Designing a minibinder against a CopG family protein

The starting design is a 70-residue, three-helix minibinder, modelled against the helices near the C-terminus of a ribbon-helix-helix protein of the CopG family from a Chloroflexota bacterium. All structures and binding outcomes here are computed predictions, and none comes from an experiment.

Target sequence: MTQTRQQDVSDEGAGAEKRLPRSIRFSDREWARLETVAVMRGMTAGELVRAAVLAAVGEPSTTADPGRTLVPLIEQTFRYVHILATATRNRMQEEGRAEELEGLIRSARELQRELQKRPTD

Starting design: SDLVDVIERAGRRVIRAVRNNPEARRRAVRVVRRFHRRVQRAAESGGGDVSAEELLEFLRRFAEIANIVQ

In silico complex, binder last:
């Protein structure tokens, strides 16, 4: 016997799939951890769980854009890399490793050039 | 010019790709999960335990993501 869905759609945007409630059990400690991370990312714990699961299975999301949380994380990661690059440059200069530093910069520029090789550009 | 400038340009291109391409997002998630904690710890420790080769590997991984649109 086929059962008709009785829940209202909360989002009626064109092409949006209906989302049904699902239950997953978390301990209080696990949930508190999720809430802490979610607050830091400006989202609810439920949004965080959904985004993380969909990202893990490699599927496109029709909810709150995972890019909303991913872009700030990428930006933060590059800020750390910026700090590391500065520290590395300063250390090589202090140690008199100017030729090695120039080699590193040359290698990085070669990678940047490969990023700019486009069929259209 | 400076190593820092190259890193900043790569980051902008990756972010653009991630915003516009679901496959780029999936790959970026894996790279970020692998490298974010590593670079965070290294930066907090003063940067002595990250080599030039590791910085280049990070850039290479993200260059692949930026080009995945093609």
């Amino acid at each position: 016997m086929t059962q008709t869905r009785q829940q209202d759609v909360s989002d009626e945007g064109a092409g949006a799939e209906k989302r049904l409630p699902r239950s997953i059990r978390f301990s209080d400690r696990e949930w508190a951890r999720l809430e802490t991370v979610a607050v830091m990312r400006g989202m609810t714990a439920g949004e965080l769980v959904r985004a993380a699961v969909l990202a893990a299975v490699g599927e496109p999301s029709t909810t709150a854009d995972p890019g909303r949380t991913l872009v700030p994380l990428i930006e933060q990661t590059f800020r750390y890399v910026h700090i590391l690059a500065t520290a590395t440059r300063n250390r090589m200069q202090e140690e008199g490793r100017a030729e090695e530093l120039e080699g590193l910069i040359r290698s990085a520029r070669e990678l940047q050039r490969e990023l700019q090789k486009r069929p259209t550009d | 010019s400076d190593l820092v400038d190259v890193i900043e340009r790569a980051g902008r291109r990756v972010i653009r790709a991630v915003r516009n391409n679901p496959e780029a997002r999936r790959r970026a998630v894996r790279v970020v999960r692998r490298f974010h904690r590593r670079v965070q710890r290294a930066a907090e420790s003063g940067g002595g335990d990250v080599s030039a080769e590791e910085l280049l590997e990070f850039l290479r991984r993200f260059a692949e993501i930026a080009n995945i649109v093609q």

Binder helix 1 runs from target A108 and Q112 past F78 to I74. Helix 2 follows target L70 through L84, and helix 3 meets target L84, L104, L111 and L115. Each trial changes binder residues and is compared with the parent sequence, the best design up to that point.

Trial 1. What happens with L3R+F58L?

Prediction: a loss, with no reliable bound structure. In the parent sequence, L3 in helix 1 rests on target A85 and L104, while F58 in helix 3 grazes V81. Arginine may be a poor fit for that nonpolar patch, but the smaller side chain at 58 could also be responsible.

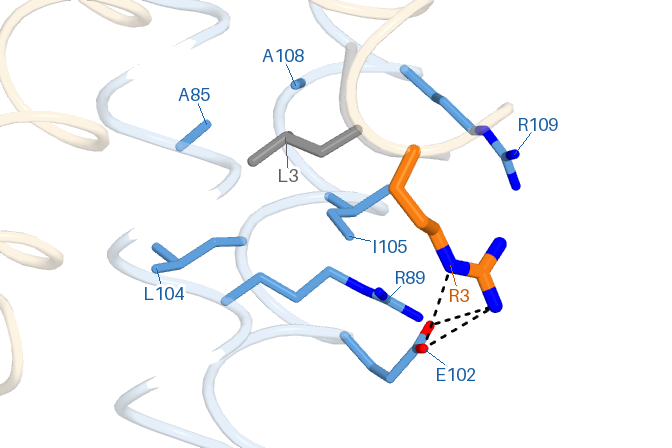
L3R near target A85, L104 and A108, with the old side chain gray, the new one orange and target residues blue. These views use one predicted model apiece and draw its polar contacts as dashes; the description keeps to bonds found in a majority of the models.

Trial 2. How does G11R+V29A fare?

Prediction: a gain, and this becomes the parent sequence. G11 in helix 1 hardly reaches target F78, whereas arginine lies against it, plausibly using its long hydrocarbon stem. Alanine at 29 in helix 2 keeps valine's contact with target L70. Binder R19 leaves target V71, and neither change is tested alone.

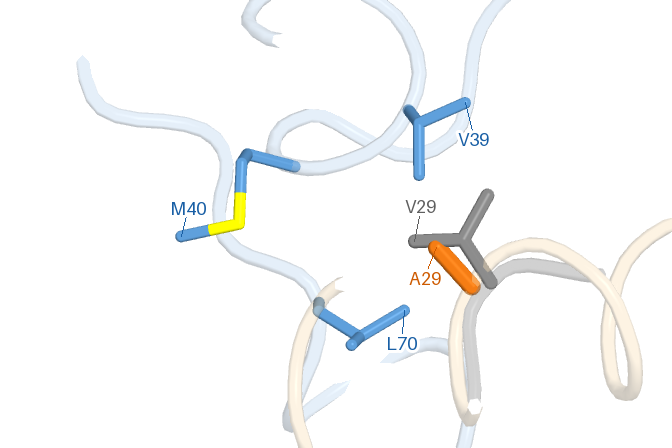
V29A with target V39, M40 and L70, the old binder laid onto the new pose.

Trial 3. What does V6Q+L56Y do?

Prediction: the pair gives a loss. V6 in helix 1 touches target A108 and Q112, but the polar glutamine meets R109 instead. In helix 3, tyrosine keeps target S107 and trades L104 for A108 and L111. Binder L3 also leaves L104, and R13 loses its hydrogen bond to the target L115 backbone, suggesting that helix 1 is disturbed.

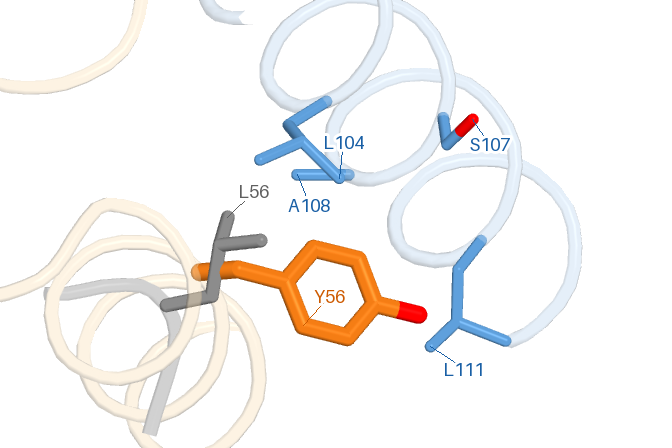
L56Y beside target L104, S107, A108 and L111.

Trial 4. Where does I7L+Q40R leave the design?

Prediction: essentially no change, so the parent sequence stays. Leucine at 7 in helix 1 covers target F78, V81 and H82 as isoleucine does, consistent with their similar size and hydrophobicity. Arginine at 40 in helix 2 takes over glutamine's contact with target Y80.

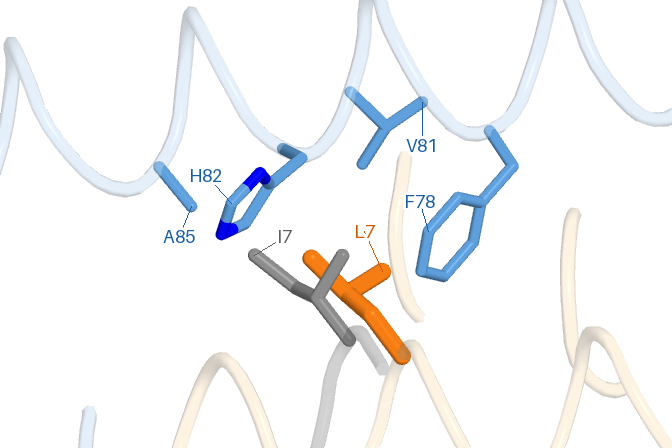
I7L with target F78, V81, H82 and A85.

Trial 5. What follows from V14F+V32A?

Prediction: a large loss. Phenylalanine at 14 in helix 1 touches the same target I74 and F78 as valine, while alanine at 32 in helix 2 keeps L73 but no longer reaches I74. Binder V18 also comes off target L70. Crowding at one position and a gap at the other could both spoil this hydrophobic patch.

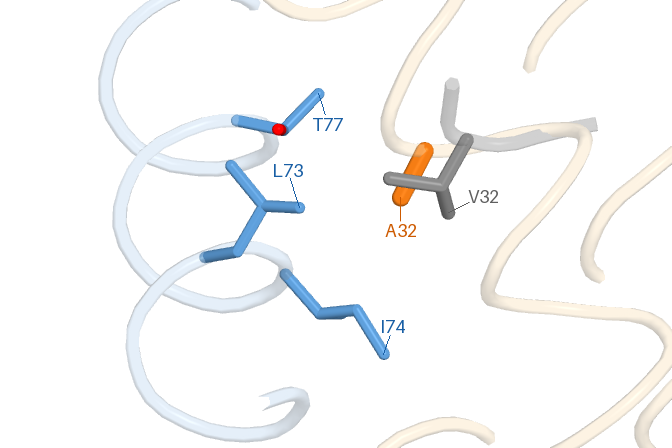
V32A near target L73, I74 and T77.

Trial 6. How does V4D+L55F compare?

Prediction: this is a loss. Aspartate at 4 in helix 1 stays on target H82, and phenylalanine at 55 in helix 3 adds V81 to leucine's contact with A85. However, binder L3 leaves target L104 and R13 loses its hydrogen bond to the L115 backbone. The ring may displace its neighbours, though the new charge could also matter.

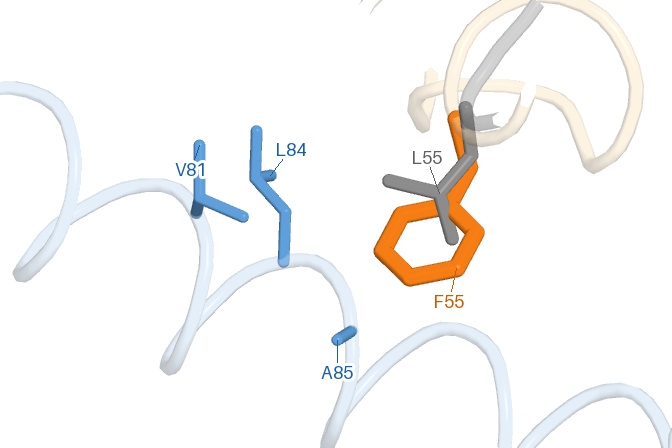
L55F beside target V81, L84 and A85.

Trial 7. What is the effect of R33K+F62K?

Prediction: a loss. Position 33 in helix 2 has no lasting target contact with either residue. F62 in helix 3 lies on target T77 and F78, and lysine keeps only F78. Replacing an aromatic ring with a charged chain in these largely nonpolar surroundings is the likelier cause.

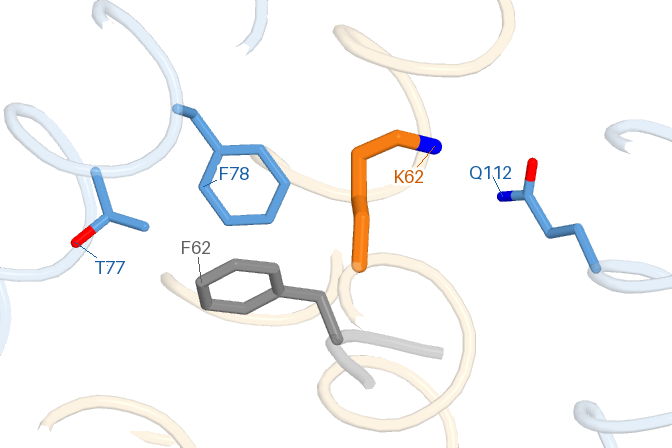
F62K with target T77, F78 and Q112.

Trial 8. What comes of I7T+L59D?

Prediction: the loss is large, and no dependable complex emerges. In the parent sequence, I7 covers target F78, V81 and H82, and L59 in helix 3 meets L111. Both replacements are polar, and burying aspartate's charge would probably be especially costly.

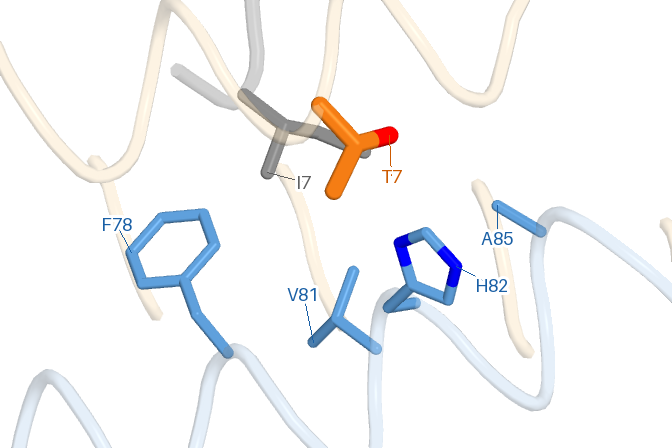
I7T near target F78, V81, H82 and A85.

Trial 9. How does the design respond to A63V+Q70N?

Prediction: a large gain, making this the parent sequence. A63 in helix 3 touches only target L115, whereas valine also reaches L111 and E114. Nearby, binder V6 picks up target L111 and R9 picks up L115. The binder's terminal residue 70 has no stable contact before or after, so fuller hydrophobic packing at 63 is the probable explanation.

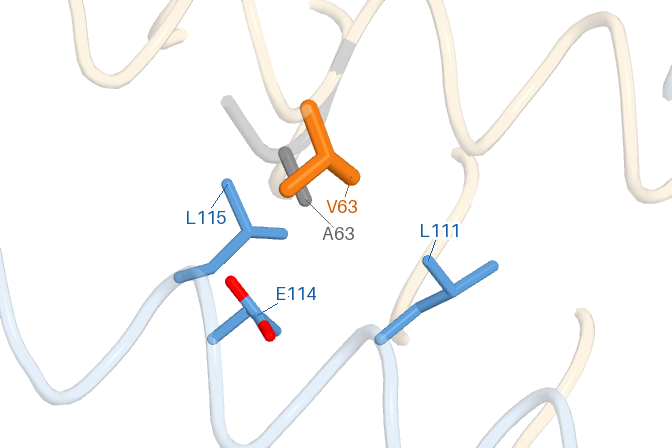
A63V beside target L111, E114 and L115.

Trial 10. What does D2E+L3F bring to helix 1?

Prediction: about level, and the parent sequence is kept. Glutamate gives up aspartate's salt bridge with target R109 and touches I105 instead. Phenylalanine preserves leucine's contacts with target A85, L104 and A108, suggesting that this nonpolar site has room for a ring.

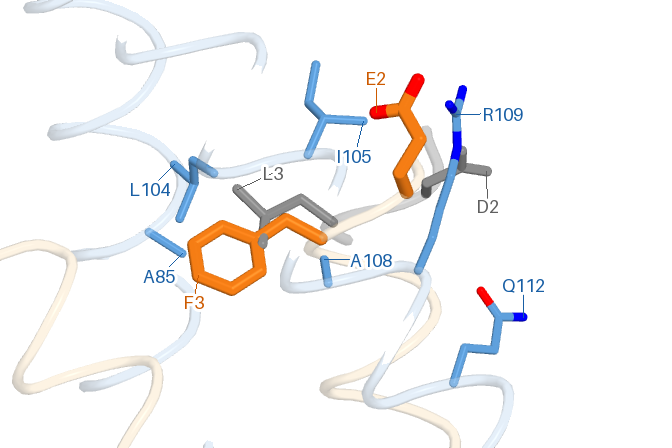
D2E and L3F with target A85, L104, I105, A108 and R109.

Trial 11. How does I15V+Q40R turn out?

Prediction: it comes out as a loss. The shorter valine in helix 1 keeps target V71 but loses E75, and binder R13 shifts from target L115 to R118. Position 40 stays on target Y80. Since Q40R was part of a neutral pair in trial 4, the reduced reach at 15 is the stronger suspect.

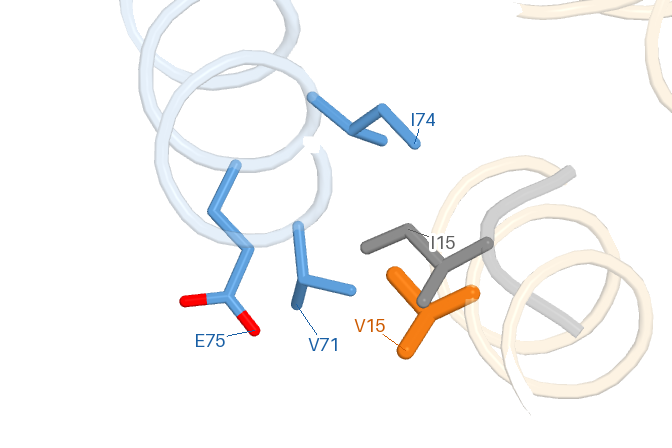
I15V near target V71, I74 and E75.

Trial 12. What happens with R16K+L55E?

Prediction: a large loss. R16 in helix 1 forms a salt bridge with target D121, which lysine only brushes. Glutamate at 55 keeps leucine's contact with target L84 and adds A85, but sets a charge against nonpolar side chains. Either effect could contribute.

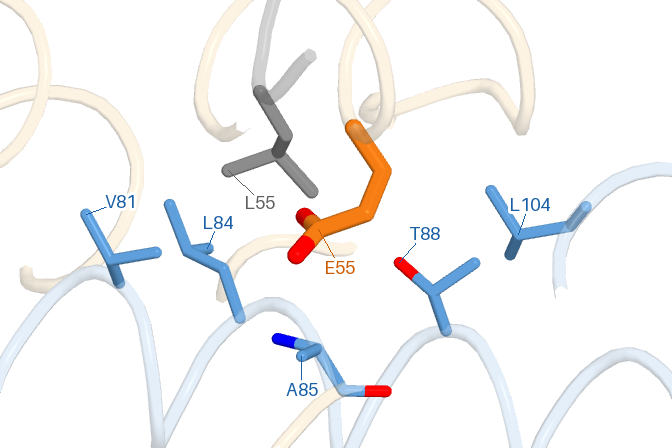
L55E with target V81, L84, A85 and T88, the old binder laid onto the new pose.

Trial 13. What is the result of L56Y+A66Q?

Prediction: here the loss is large. Tyrosine keeps target L104 and S107 and adds A108, while binder L3 loses L104 and A108 and V6 loses L111. Glutamine at 66 in helix 3 drops alanine's faint contact with target L115. Both designs carrying L56Y move L3 off L104, so the bulky ring may be crowding helix 1.

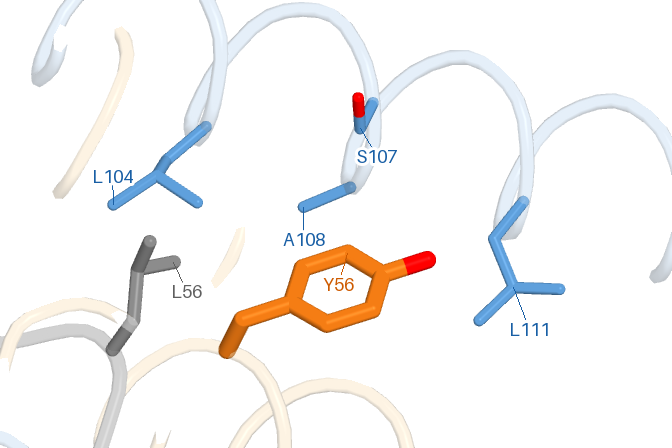
L56Y among target L104, S107, A108 and L111.

Trial 14. How does R25F+R26Q in helix 2 fare?

Prediction: a large loss results. R25 skims target G67 and L70, whereas phenylalanine sits against L70 and I74. Position 26 goes from no lasting contact to grazing target P66. These local contacts do not explain the outcome, though distant binder residues D2, L3 and V6 lose target R109, A108 and L111, respectively.

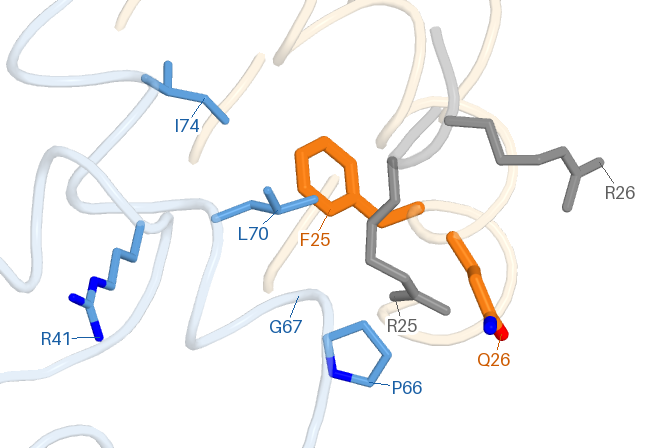
R25F and R26Q near target P66, G67, L70 and I74.

Trial 15. What does A42L+F58A do?

Prediction: a large loss. Position 42 in helix 2 touches target L84 with either side chain. F58 lies across target T77, F78 and V81, and alanine holds none of them. Removing the ring probably leaves a cavity, although leucine at 42 might also crowd the interface.

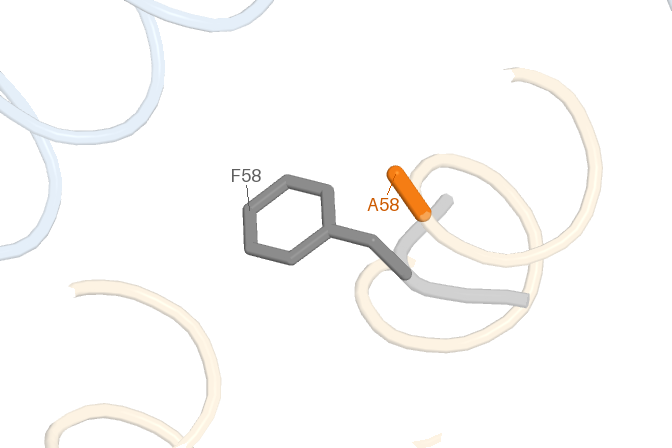
F58A, with the old binder laid onto the new pose and no target residue close enough to draw.

Trial 16. Where does S1Y+V18Y lead?

Prediction: to a large loss. At the binder's N-terminus, tyrosine turns a glancing contact with target R89 into a firm one and hydrogen-bonds to the A85 backbone. Tyrosine at 18 in helix 1 adds target V71 to L70 and I74. Yet binder R9, A29 and F58 lose target L115, L70 and T77, respectively, perhaps because the added bulk shifts the helices.

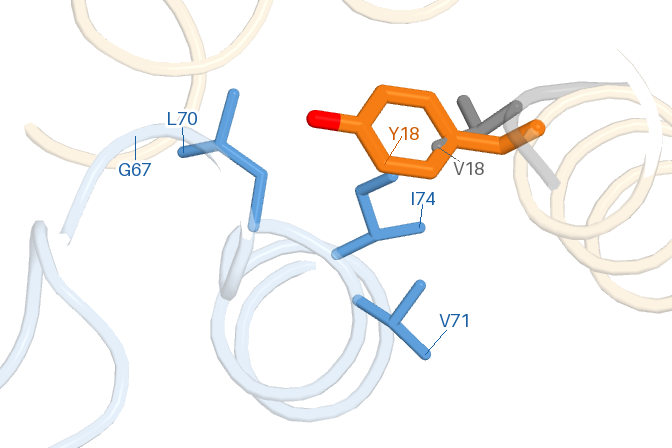
V18Y with target G67, L70, V71 and I74, the old binder laid onto the new pose.

Trial 17. What is the effect of V6L+V32L?

Prediction: a gain, and the design becomes the parent sequence. L6 retains valine's contacts with target A108, L111 and Q112, and L32 retains L73 and I74. Binder I15 gains target I74 and F35 gains T77, although L3 loses A85 and A108. The slightly larger side chains may fill the same sites more snugly, but their contributions cannot be separated.

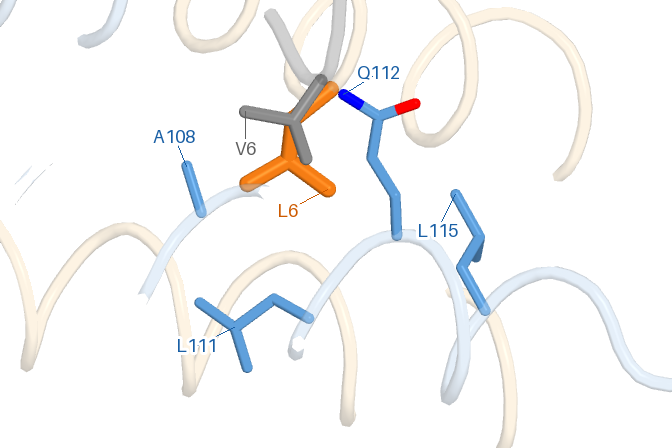
V6L beside target A108, L111, Q112 and L115.

Trial 18. How does D2S+R60H compare?

Prediction: the outcome is a loss. D2 touches target I105, forms a salt bridge with R109 and has a backbone hydrogen bond with Q112, whereas serine only brushes them. Histidine at 60 in helix 3 keeps arginine's contact with target L111. Binder D49 also loses its salt bridge with target R91. Weaker polar anchoring may be the cause, although the R109 bridge disappeared in trial 10 without a net loss.

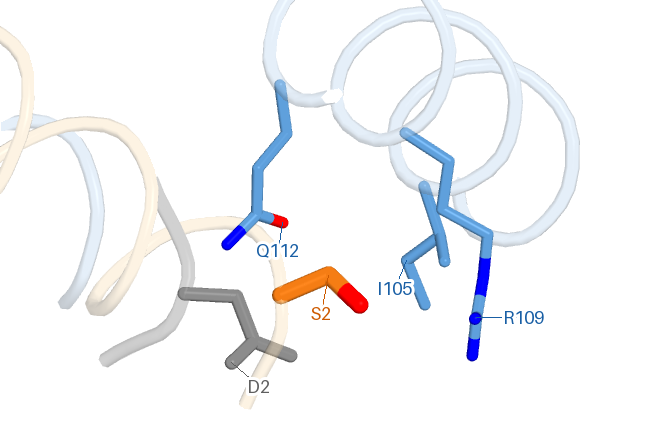
D2S near target I105, R109 and Q112.

The best design is the one from trial 17, a large predicted gain over the start with a confidently modelled interface. It carries V6L+G11R+V29A+V32L+A63V+Q70N.

Final design: SDLVDLIERARRRVIRAVRNNPEARRRAARVLRRFHRRVQRAAESGGGDVSAEELLEFLRRFVEIANIVN

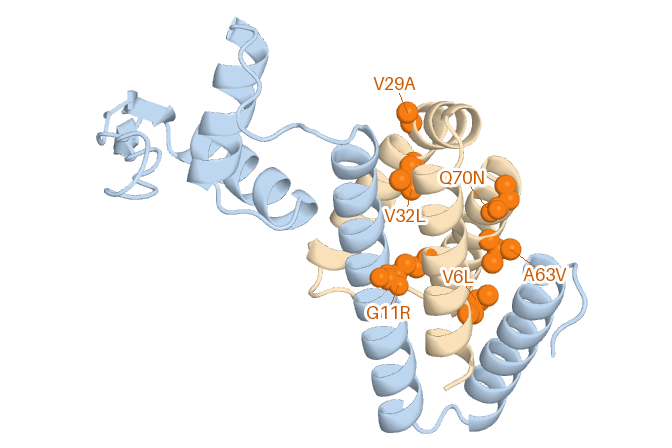
The whole final complex, with the target pale blue, the binder pale orange and side chains that differ from the start as orange spheres.

The predictions favor a continuous hydrophobic face with closely fitted side chains, though paired changes make each preference an inference. Against target L104 to L115, they favor leucine at binder positions 6 and 56, valine at 63, and leucine or phenylalanine at 3. Along target L70 to A85, they favor isoleucine or leucine at 7, valine at 14 and 18, isoleucine at 15, leucine at 32 and 55, and phenylalanine at 58 and 62.

Polar groups appear best placed around that face. In the final model, binder R11 lies on target F78 and pairs with E75, D2 pairs with target R109, D49 pairs with target R91, and H36 hydrogen-bonds to target T77.

The predictions disfavor charge at binder positions 3, 55, 59 and 62, smaller side chains at 7, 15, 32 and 58, and aromatic rings at 14, 18, 25, 55 and 56. Modest increases in size accompany predicted gains, while a bulky residue that adds local contacts often comes with lost contacts elsewhere.